The target was a lipoprotein from Chroococcales, or possibly one domain of it: MSEESQSQVKENQQLPASVLKAVQNDLSKQTNLPAEEFKLMNATHESWTDGCLGLAKPDEMCSQALIDGWRVVITREKQTWVYRTDTNGRVIRQEN

The starting antibody Fv, numbered sequentially along its heavy (H:) and light (L:) chains, was: VH: EVQLVESGGGLVQPGRSLRLSCAASGFTFSDYQMHWVRQVPGKGLEWVSGINAESVGAGYVKSVKGRFTISRDNAKNSLYLQMNSLRAEDTALYYCVKTYDLLKPDDYSESWGQGTLVTVSS VL: DIQMTQSPSTLSASVGDRVTITCRASQSIKINLAWYQQKPGKAPKFLIYKASTLDRGTPSRFSGSGDGTEFSLTISSLQPDDFATYYCLEEAFVPYTFGQGTKVEIK

Backbone model:
Amino acid sequence: MSEESQSQVKENQQLPASVLKAVQNDLSKQTNLPAEEFKLMNATHESWTDGCLGLAKPDEMCSQALIDGWRVVITREKQTWVYRTDTNGRVIRQEN
Amino acid sequence: EVQLVESGGGLVQPGRSLRLSCAASGFTFSDYQMHWVRQVPGKGLEWVSGINAESVGAGYVKSVKGRFTISRDNAKNSLYLQMNSLRAEDTALYYCVKTYDLLKPDDYSESWGQGTLVTVSS
Amino acid sequence: DIQMTQSPSTLSASVGDRVTITCRASQSIKINLAWYQQKPGKAPKFLIYKASTLDRGTPSRFSGSGDGTEFSLTISSLQPDDFATYYCLEEAFVPYTFGQGTKVEIK
């Protein structure tokens, strides 16, 4: 087993299921593909400095909040997506 | 000294409009996020809306979204709340609020005006 | 939206008492909670932000604590000026949500 595979297993076991589900469902909606095809590649615990997780939209006001959450990297085939989330995946934002 | 003076409240019939104003002084108005908070007489506080310092970025409580529009004129040091399609449940004292700013190391204080009363009644 | 549950609704106390008011958030707001004091006919007064940091004008007998979902405001020795209604406010996610208030009355 590669070192990368073992690292992913450890981080996946720490990531709340609600976060992974929220990110997979968002990608499923965007792509019209089954949520299960989007695999967790990496997740790191993060502290964000506003309620928009640093990813404000142009017409949006963001709180001046300190938010615990996750930076979640998802892969399908050779494509990757990066999301920022709060602790339990109630708020998610795609980086690109 | 920070001063916030609200105006534009009054008695209006349901379905009508009002525009609230808040005249600000004693701070660099264009540097701060501004909010409207309301309070039904004898009841608790409700955050209504907020607007970014330098842009059109805004937020609203669900019950007013689509009916109320927050705006500001930084040249006039003024904050506004355009209230359309008013309902009886919008009856409240409306406060103008200057938020604190975590990025300004010596300004973590918040200031409130004394409010302007809006009464929506047949 | 976040639900904020503040307790008790009313609290009877005497000068010199230690008073504690609590707020519970429906999900984690980390430390993004403020406390306010309001006297009848007056605007709310900003007391505490980021759960535990006292605003410049807040007397040292006030303290705040909490991180996550459970928060408290404590007045170590109640003074006559402290009879008022107290509100918490979550400032983590727009739209912000106030607690319903705690009225601190003279016993």

All structures and binding changes described here were predicted by computation, and none was confirmed by measurement.

## Variant 1: L:F93L

L:Phe93, in CDR-L3, rested against Gly51, Ile67 and Val91 of the target (whose residues carry no prefix). Replacing it with leucine was predicted to be severely damaging, and no reliable complex emerged. Leucine is hydrophobic too, but probably covers this patch less well than a broad, flat ring.

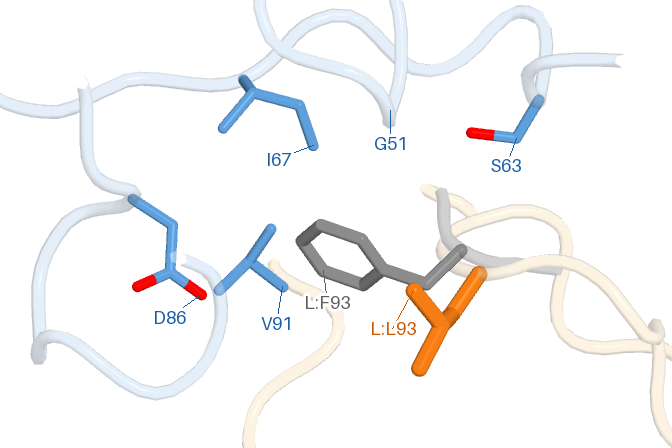
L:F93L near target Gly51, Ile67 and Val91, with the old side chain gray, the new one orange and target residues blue. In every panel, a dashed line is a polar contact in that particular model; the discussion ignores those that don't recur across predictions.

## Variant 2: H:N52V

In CDR-H2, H:Asn52 hydrogen-bonded to the Glu60 backbone and lay against Met61. The valine variant was far inferior by the score, with no dependable binding mode. Valine's side chain cannot hydrogen-bond and branches close to the backbone, so either polarity or shape may have been responsible.

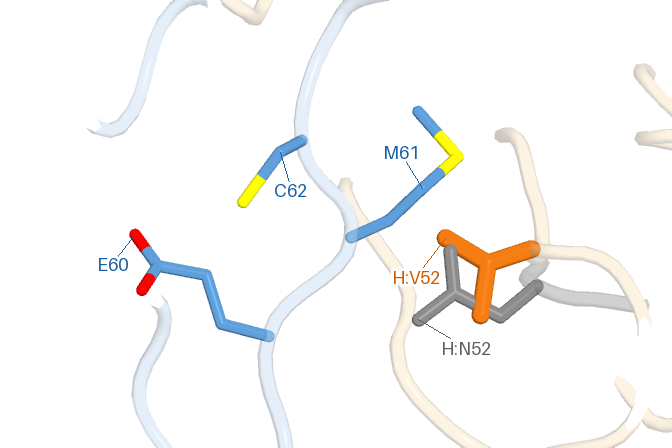
H:N52V overlaid on the parent pose, with target Glu60, Met61 and Cys62.

## Variant 3: H:V56S

H:Val56, also in CDR-H2, only grazed Pro58 and Asp59. Serine was predicted to be tolerated without benefit, and the parent sequence was kept. It brushed Asp59 and Glu60, while L:Ser26 gained a backbone hydrogen bond to Arg90. H:Asn52 lost its bond to Glu60, suggesting that this bond alone did not explain variant 2.

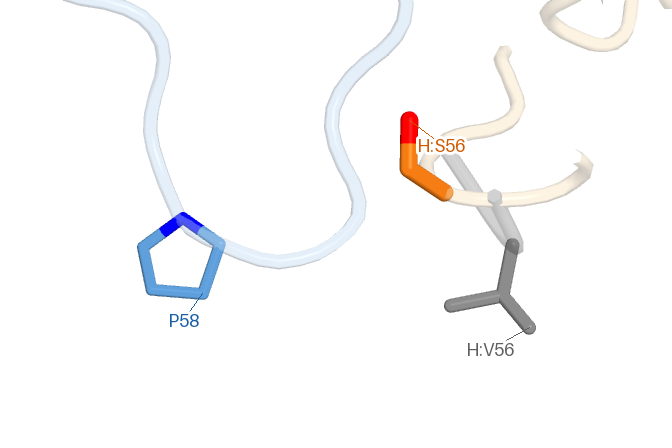
H:V56S beside target Pro58.

## Variant 4: L:N32D

L:Asn32 of CDR-L1 contacted Ala65 and Leu66 and hydrogen-bonded to the Leu66 backbone. Aspartate was expected to reduce affinity sharply, and the antibody could not be placed with confidence. The two side chains have nearly the same shape, so the likely problem was a poorly hydrated charge or the loss of the amide's hydrogen-bond donor.

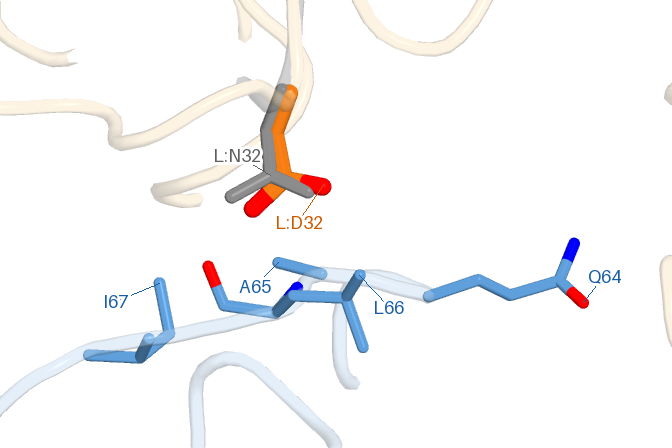
L:N32D overlaid on the parent pose, with target Gln64 through Ile67.

## Variant 5: H:Q33F

H:Gln33, in CDR-H1, touched Met61 and hydrogen-bonded to the Cys62 backbone. With phenylalanine here, the design was superior by the score and became the parent sequence.

The ring packed against both Met61 and Gln64. The Cys62 bond disappeared, as did the contacts of H:Asn52 with Glu60 and Met61, while L:Ser26 gained a backbone bond to Arg90. Aromatic rings pair well with methionine, which plausibly outweighed the lost polar contacts.

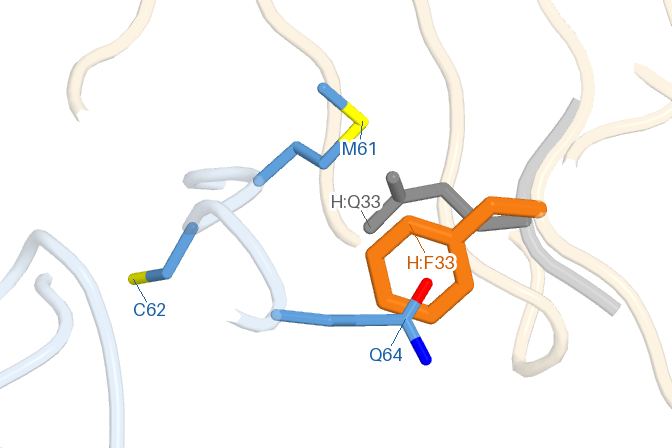
H:Q33F with target Met61, Cys62 and Gln64.

## Variant 6: L:Y96W

L:Tyr96 of CDR-L3 sat against Ser63. Tryptophan was predicted to be highly damaging and left the binding mode uncertain. Although still aromatic, its larger double ring may not have fitted the space that tyrosine occupied.

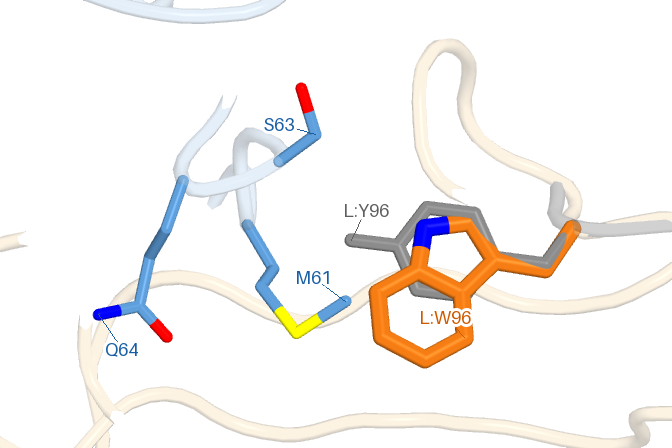
L:Y96W overlaid on the parent pose, with target Met61, Ser63 and Gln64.

## Variant 7: H:G50I

H:Gly50, in CDR-H2, made only a faint contact with Met61. A large drop in affinity was expected for isoleucine, which yielded no convincing complex. A hydrophobic neighbor might seem to suit methionine, but the added side chain probably took up room that Met61 needed.

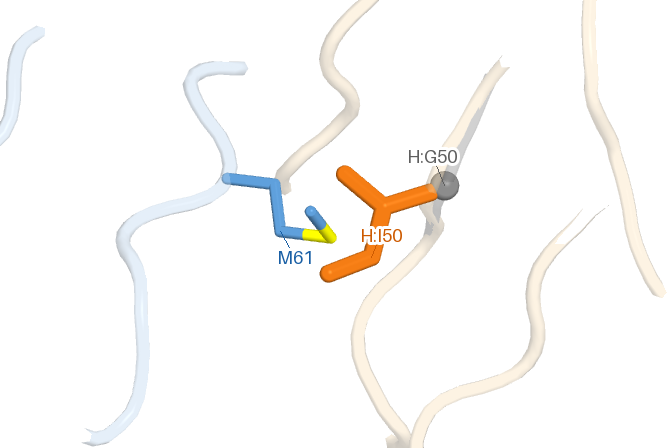
H:G50I overlaid on the parent pose, with target Met61.

## Variant 8: L:Y96R

This mutation put arginine in place of L:Tyr96, the ring next to Ser63. By the score it was far inferior, and its placement was unreliable. Together with the tryptophan result, this suggested a snug site shaped for tyrosine, where a long, charged side chain fits poorly.

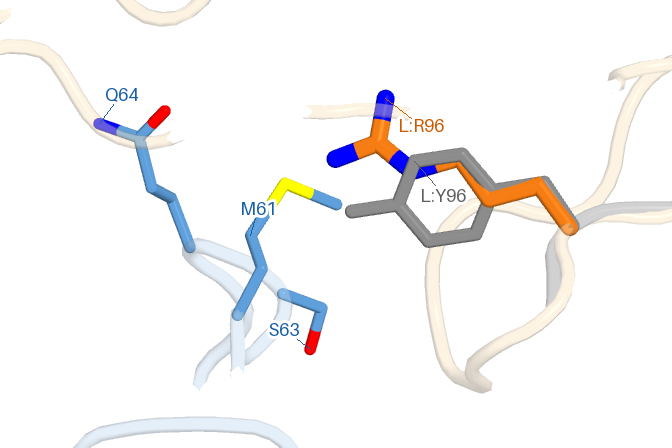
L:Y96R overlaid on the parent pose, with target Met61, Ser63 and Gln64.

## Variant 9: H:G57T

H:Gly57 of CDR-H2 skimmed Asp59, Glu60 and Met61. Threonine was predicted to be very damaging, with no trustworthy structure for the complex. Its branched side chain may have crowded the target loop or distorted the neighboring H:Ala58, whose backbone hydrogen-bonded to those of Asp59 and Met61.

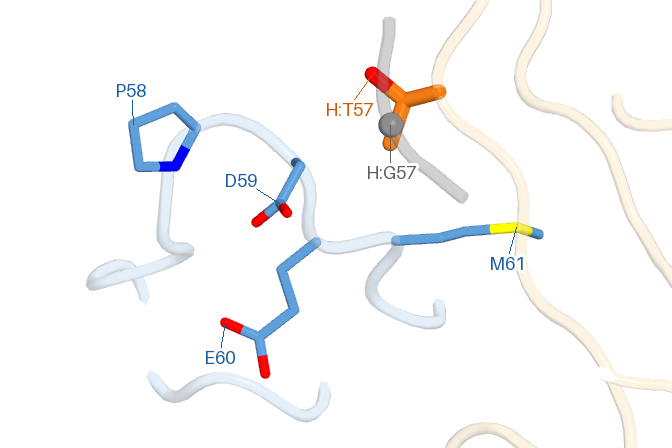
H:G57T with target Pro58 through Met61.

## Variant 10: H:V56S + H:T99E

H:Val56 lightly touched Asp59, and H:Thr99, in CDR-H3, just reached Gln64. Together, the two mutations were expected to enhance affinity, and both entered the parent sequence.

H:Glu99 hydrogen-bonded to Gln64, H:Ser56 only grazed Asp59 and Glu60, and the framework residue H:Trp47 lost contact with Met61. Glutamate's longer reach and ability to accept a bond from an amide offered a plausible explanation. H:V56S had been neutral on an earlier parent, but H:T99E was never tried alone, so the credit remained uncertain.

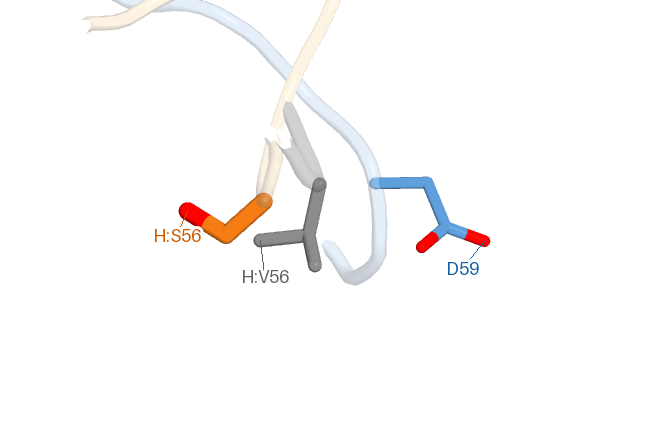
The H:V56S mutation beside target Asp59.

## Variant 11: L:K30D

In CDR-L1, L:Lys30 lay against Asp68 and formed a salt bridge with it. Reversing the charge was predicted to be advantageous, and the mutation was carried forward.

L:Asp30 still touched Asp68 but now hydrogen-bonded to its backbone. L:Gln27 also gained a hydrogen bond to Arg90, and L:Lys50 settled against Leu66. Exposed salt bridges often contribute little, and a short side chain anchored to the backbone may have seated the light chain better.

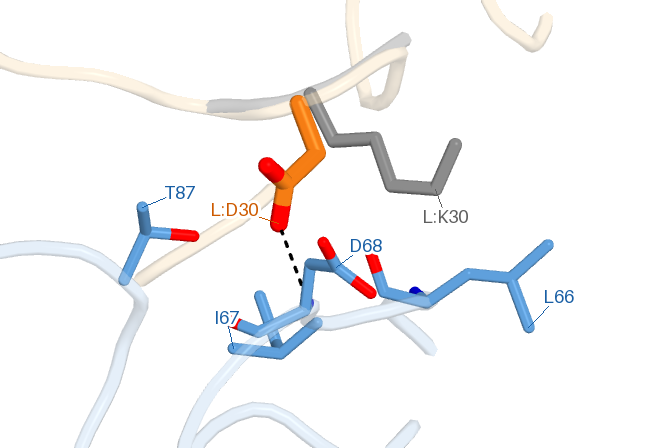
L:K30D with target Leu66, Ile67, Asp68 and Thr87.

## Variant 12: L:Q27V + L:N32L

Both mutations lay in CDR-L1, where L:Gln27 touched and hydrogen-bonded to Arg90, and L:Asn32 touched Ala65 and bonded to the Leu66 backbone. The pair was far inferior to the parent sequence by the score.

Valine and leucine kept the packing on Arg90 and Ala65, respectively, but neither could supply the hydrogen bond. The L:Asp30 bond to Asp68 and the L:Lys50 contact with Leu66 also vanished. The loop apparently depended on polar anchoring, though the two effects could not be separated.

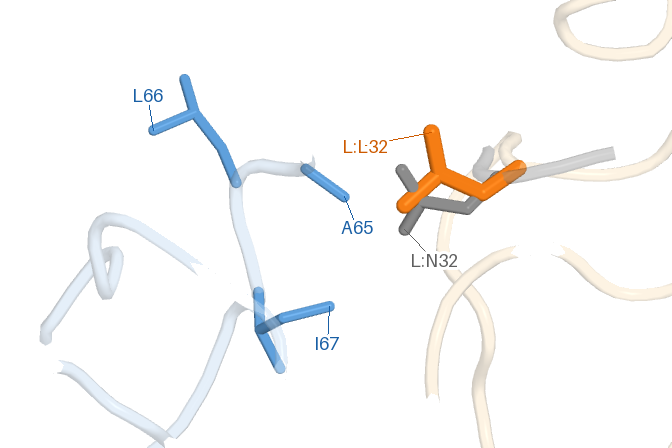
The L:N32L mutation with target Ala65, Leu66 and Ile67.

## Variant 13: H:F33E

H:Phe33 had been packing against Met61 and Gln64. Glutamate in its place was expected to reduce affinity.

It made only glancing contact with Met61 and Cys62, and the bonds from H:Glu99 to Gln64 and L:Gln27 to Arg90 were lost. H:Trp47 regained Met61, and the backbones of H:Tyr100 and H:Leu102 bonded to Gln64, but these gains evidently did not compensate. As in variant 5, the site seemed to prefer a ring to a polar side chain.

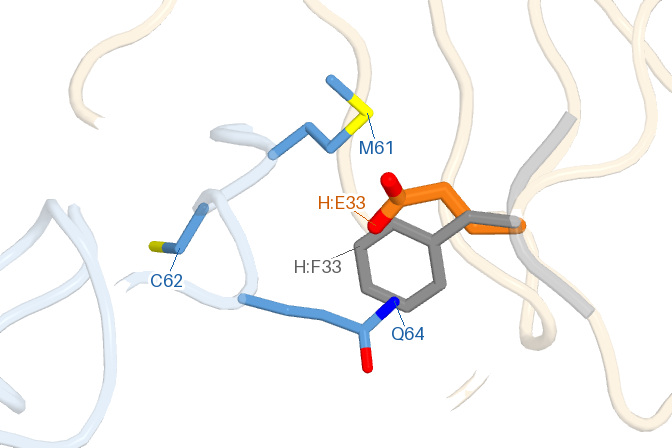
H:F33E with target Met61, Cys62 and Gln64.

## Variant 14: H:A58T

H:Ala58, in CDR-H2, formed backbone-to-backbone hydrogen bonds with Asp59 and Met61. Threonine was neither superior nor inferior by the score and was not adopted. The same bonds persisted, probably because they did not involve the side chain.

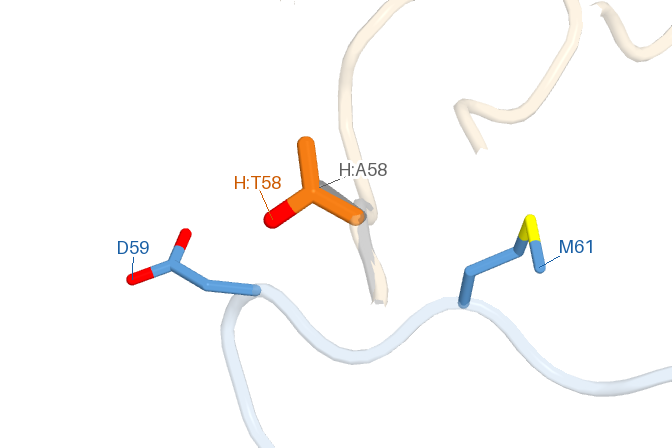
H:A58T with target Asp59 and Met61.

## Variant 15: H:G50D

Aspartate replaced H:Gly50, which lay just within reach of Met61. The predicted damage was severe, and no well-defined complex formed. Crowding was again the likely cause, perhaps compounded by a charge next to methionine.

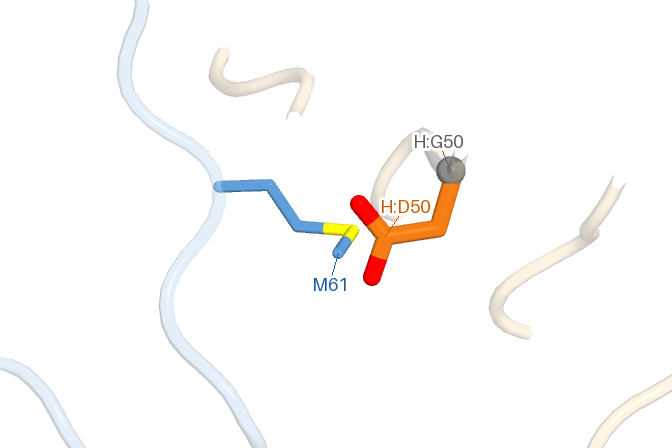
H:G50D overlaid on the parent pose, with target Met61.

## Variant 16: L:Q27Y

L:Gln27 both rested on Arg90 and hydrogen-bonded to it. Tyrosine was expected to leave affinity about unchanged, so the parent sequence stayed. The ring kept the packing without the hydrogen bond, which suggested that this bond was dispensable. That cast more suspicion on L:N32L in variant 12, although valine need not behave like tyrosine.

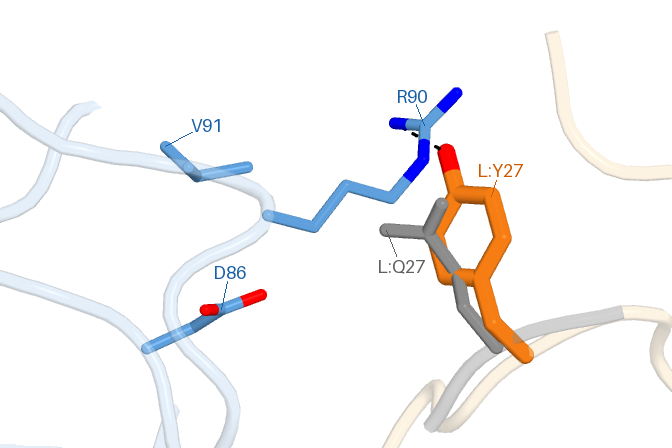
L:Q27Y with target Asp86, Arg90 and Val91.

## Variant 17: H:G50N

Here H:Gly50, with its slight touch on Met61, became asparagine. The variant was far inferior by the score and lacked a credible binding mode. Hydrophobic, charged and neutral polar replacements had now fared alike, pointing to lack of space as the common cause.

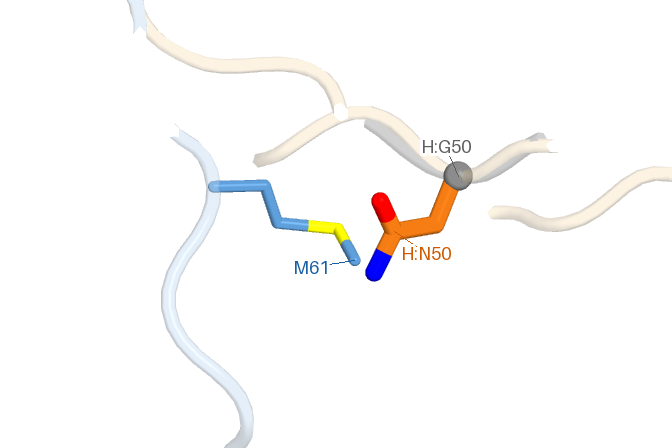
H:G50N overlaid on the parent pose, with target Met61.

## Variant 18: L:K50R

L:Lys50 of CDR-L2 hydrogen-bonded to the Gln64 backbone and leaned on Leu66. Arginine was predicted to be tolerated but no better, and was not retained. It reproduced both contacts, presumably because it also offers a long stem ending in a hydrogen-bond donor.

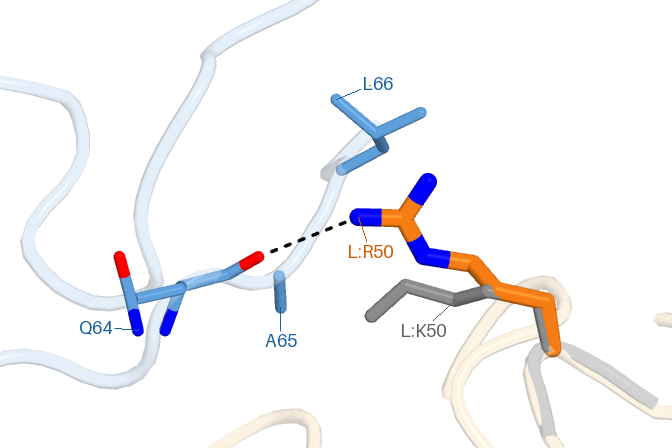
L:K50R with target Gln64, Ala65 and Leu66.

## The resulting design

The best design was variant 11, carrying H:Q33F + H:V56S + H:T99E + L:K30D. It was far superior to the starting antibody by the score, and its interface was predicted with confidence.

Its sequence was: VH: EVQLVESGGGLVQPGRSLRLSCAASGFTFSDYFMHWVRQVPGKGLEWVSGINAESSGAGYVKSVKGRFTISRDNAKNSLYLQMNSLRAEDTALYYCVKEYDLLKPDDYSESWGQGTLVTVSS VL: DIQMTQSPSTLSASVGDRVTITCRASQSIDINLAWYQQKPGKAPKFLIYKASTLDRGTPSRFSGSGDGTEFSLTISSLQPDDFATYYCLEEAFVPYTFGQGTKVEIK

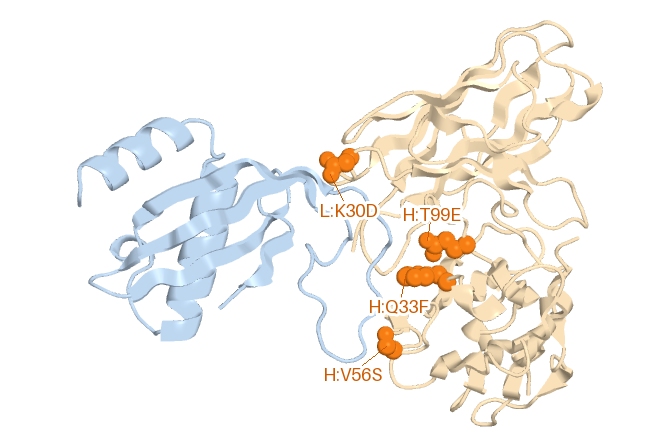
The whole final complex, with the target pale blue, the binder pale orange and side chains that differ from the start as orange spheres.

## What the predictions favored

The modelled interface centered on the target loop from Asp59 to Leu66. Around Met61, the predictions favored an aromatic ring at H:33, supported by H:His35 and L:Val94, with glycine kept at H:50 and H:57. The backbone of H:58 paired with the loop using either alanine or threonine. Ser63 met the ring of L:Tyr96 and the backbone of L:Ala92, while L:Phe93 covered the nearby patch of Gly51, Ile67 and Val91.

From Gln64 to Asp68, the preference was for well-placed hydrogen-bonding groups: probably glutamate at H:99 for Gln64, lysine or arginine at L:50 for the Gln64 backbone, asparagine at L:32 for the Leu66 backbone, and aspartate at L:30 for the Asp68 backbone. The edges were more permissive, accepting glutamine or tyrosine at L:27 and valine or serine at H:56.

The predictions argued against filling the two glycine sites, putting a negative charge at H:33 or L:32, introducing valine at H:52, or stripping both amide anchors from CDR-L1. They also favored leaving the CDR-L3 rings alone, since even the seemingly conservative L:F93L and L:Y96W were predicted to be severely damaging.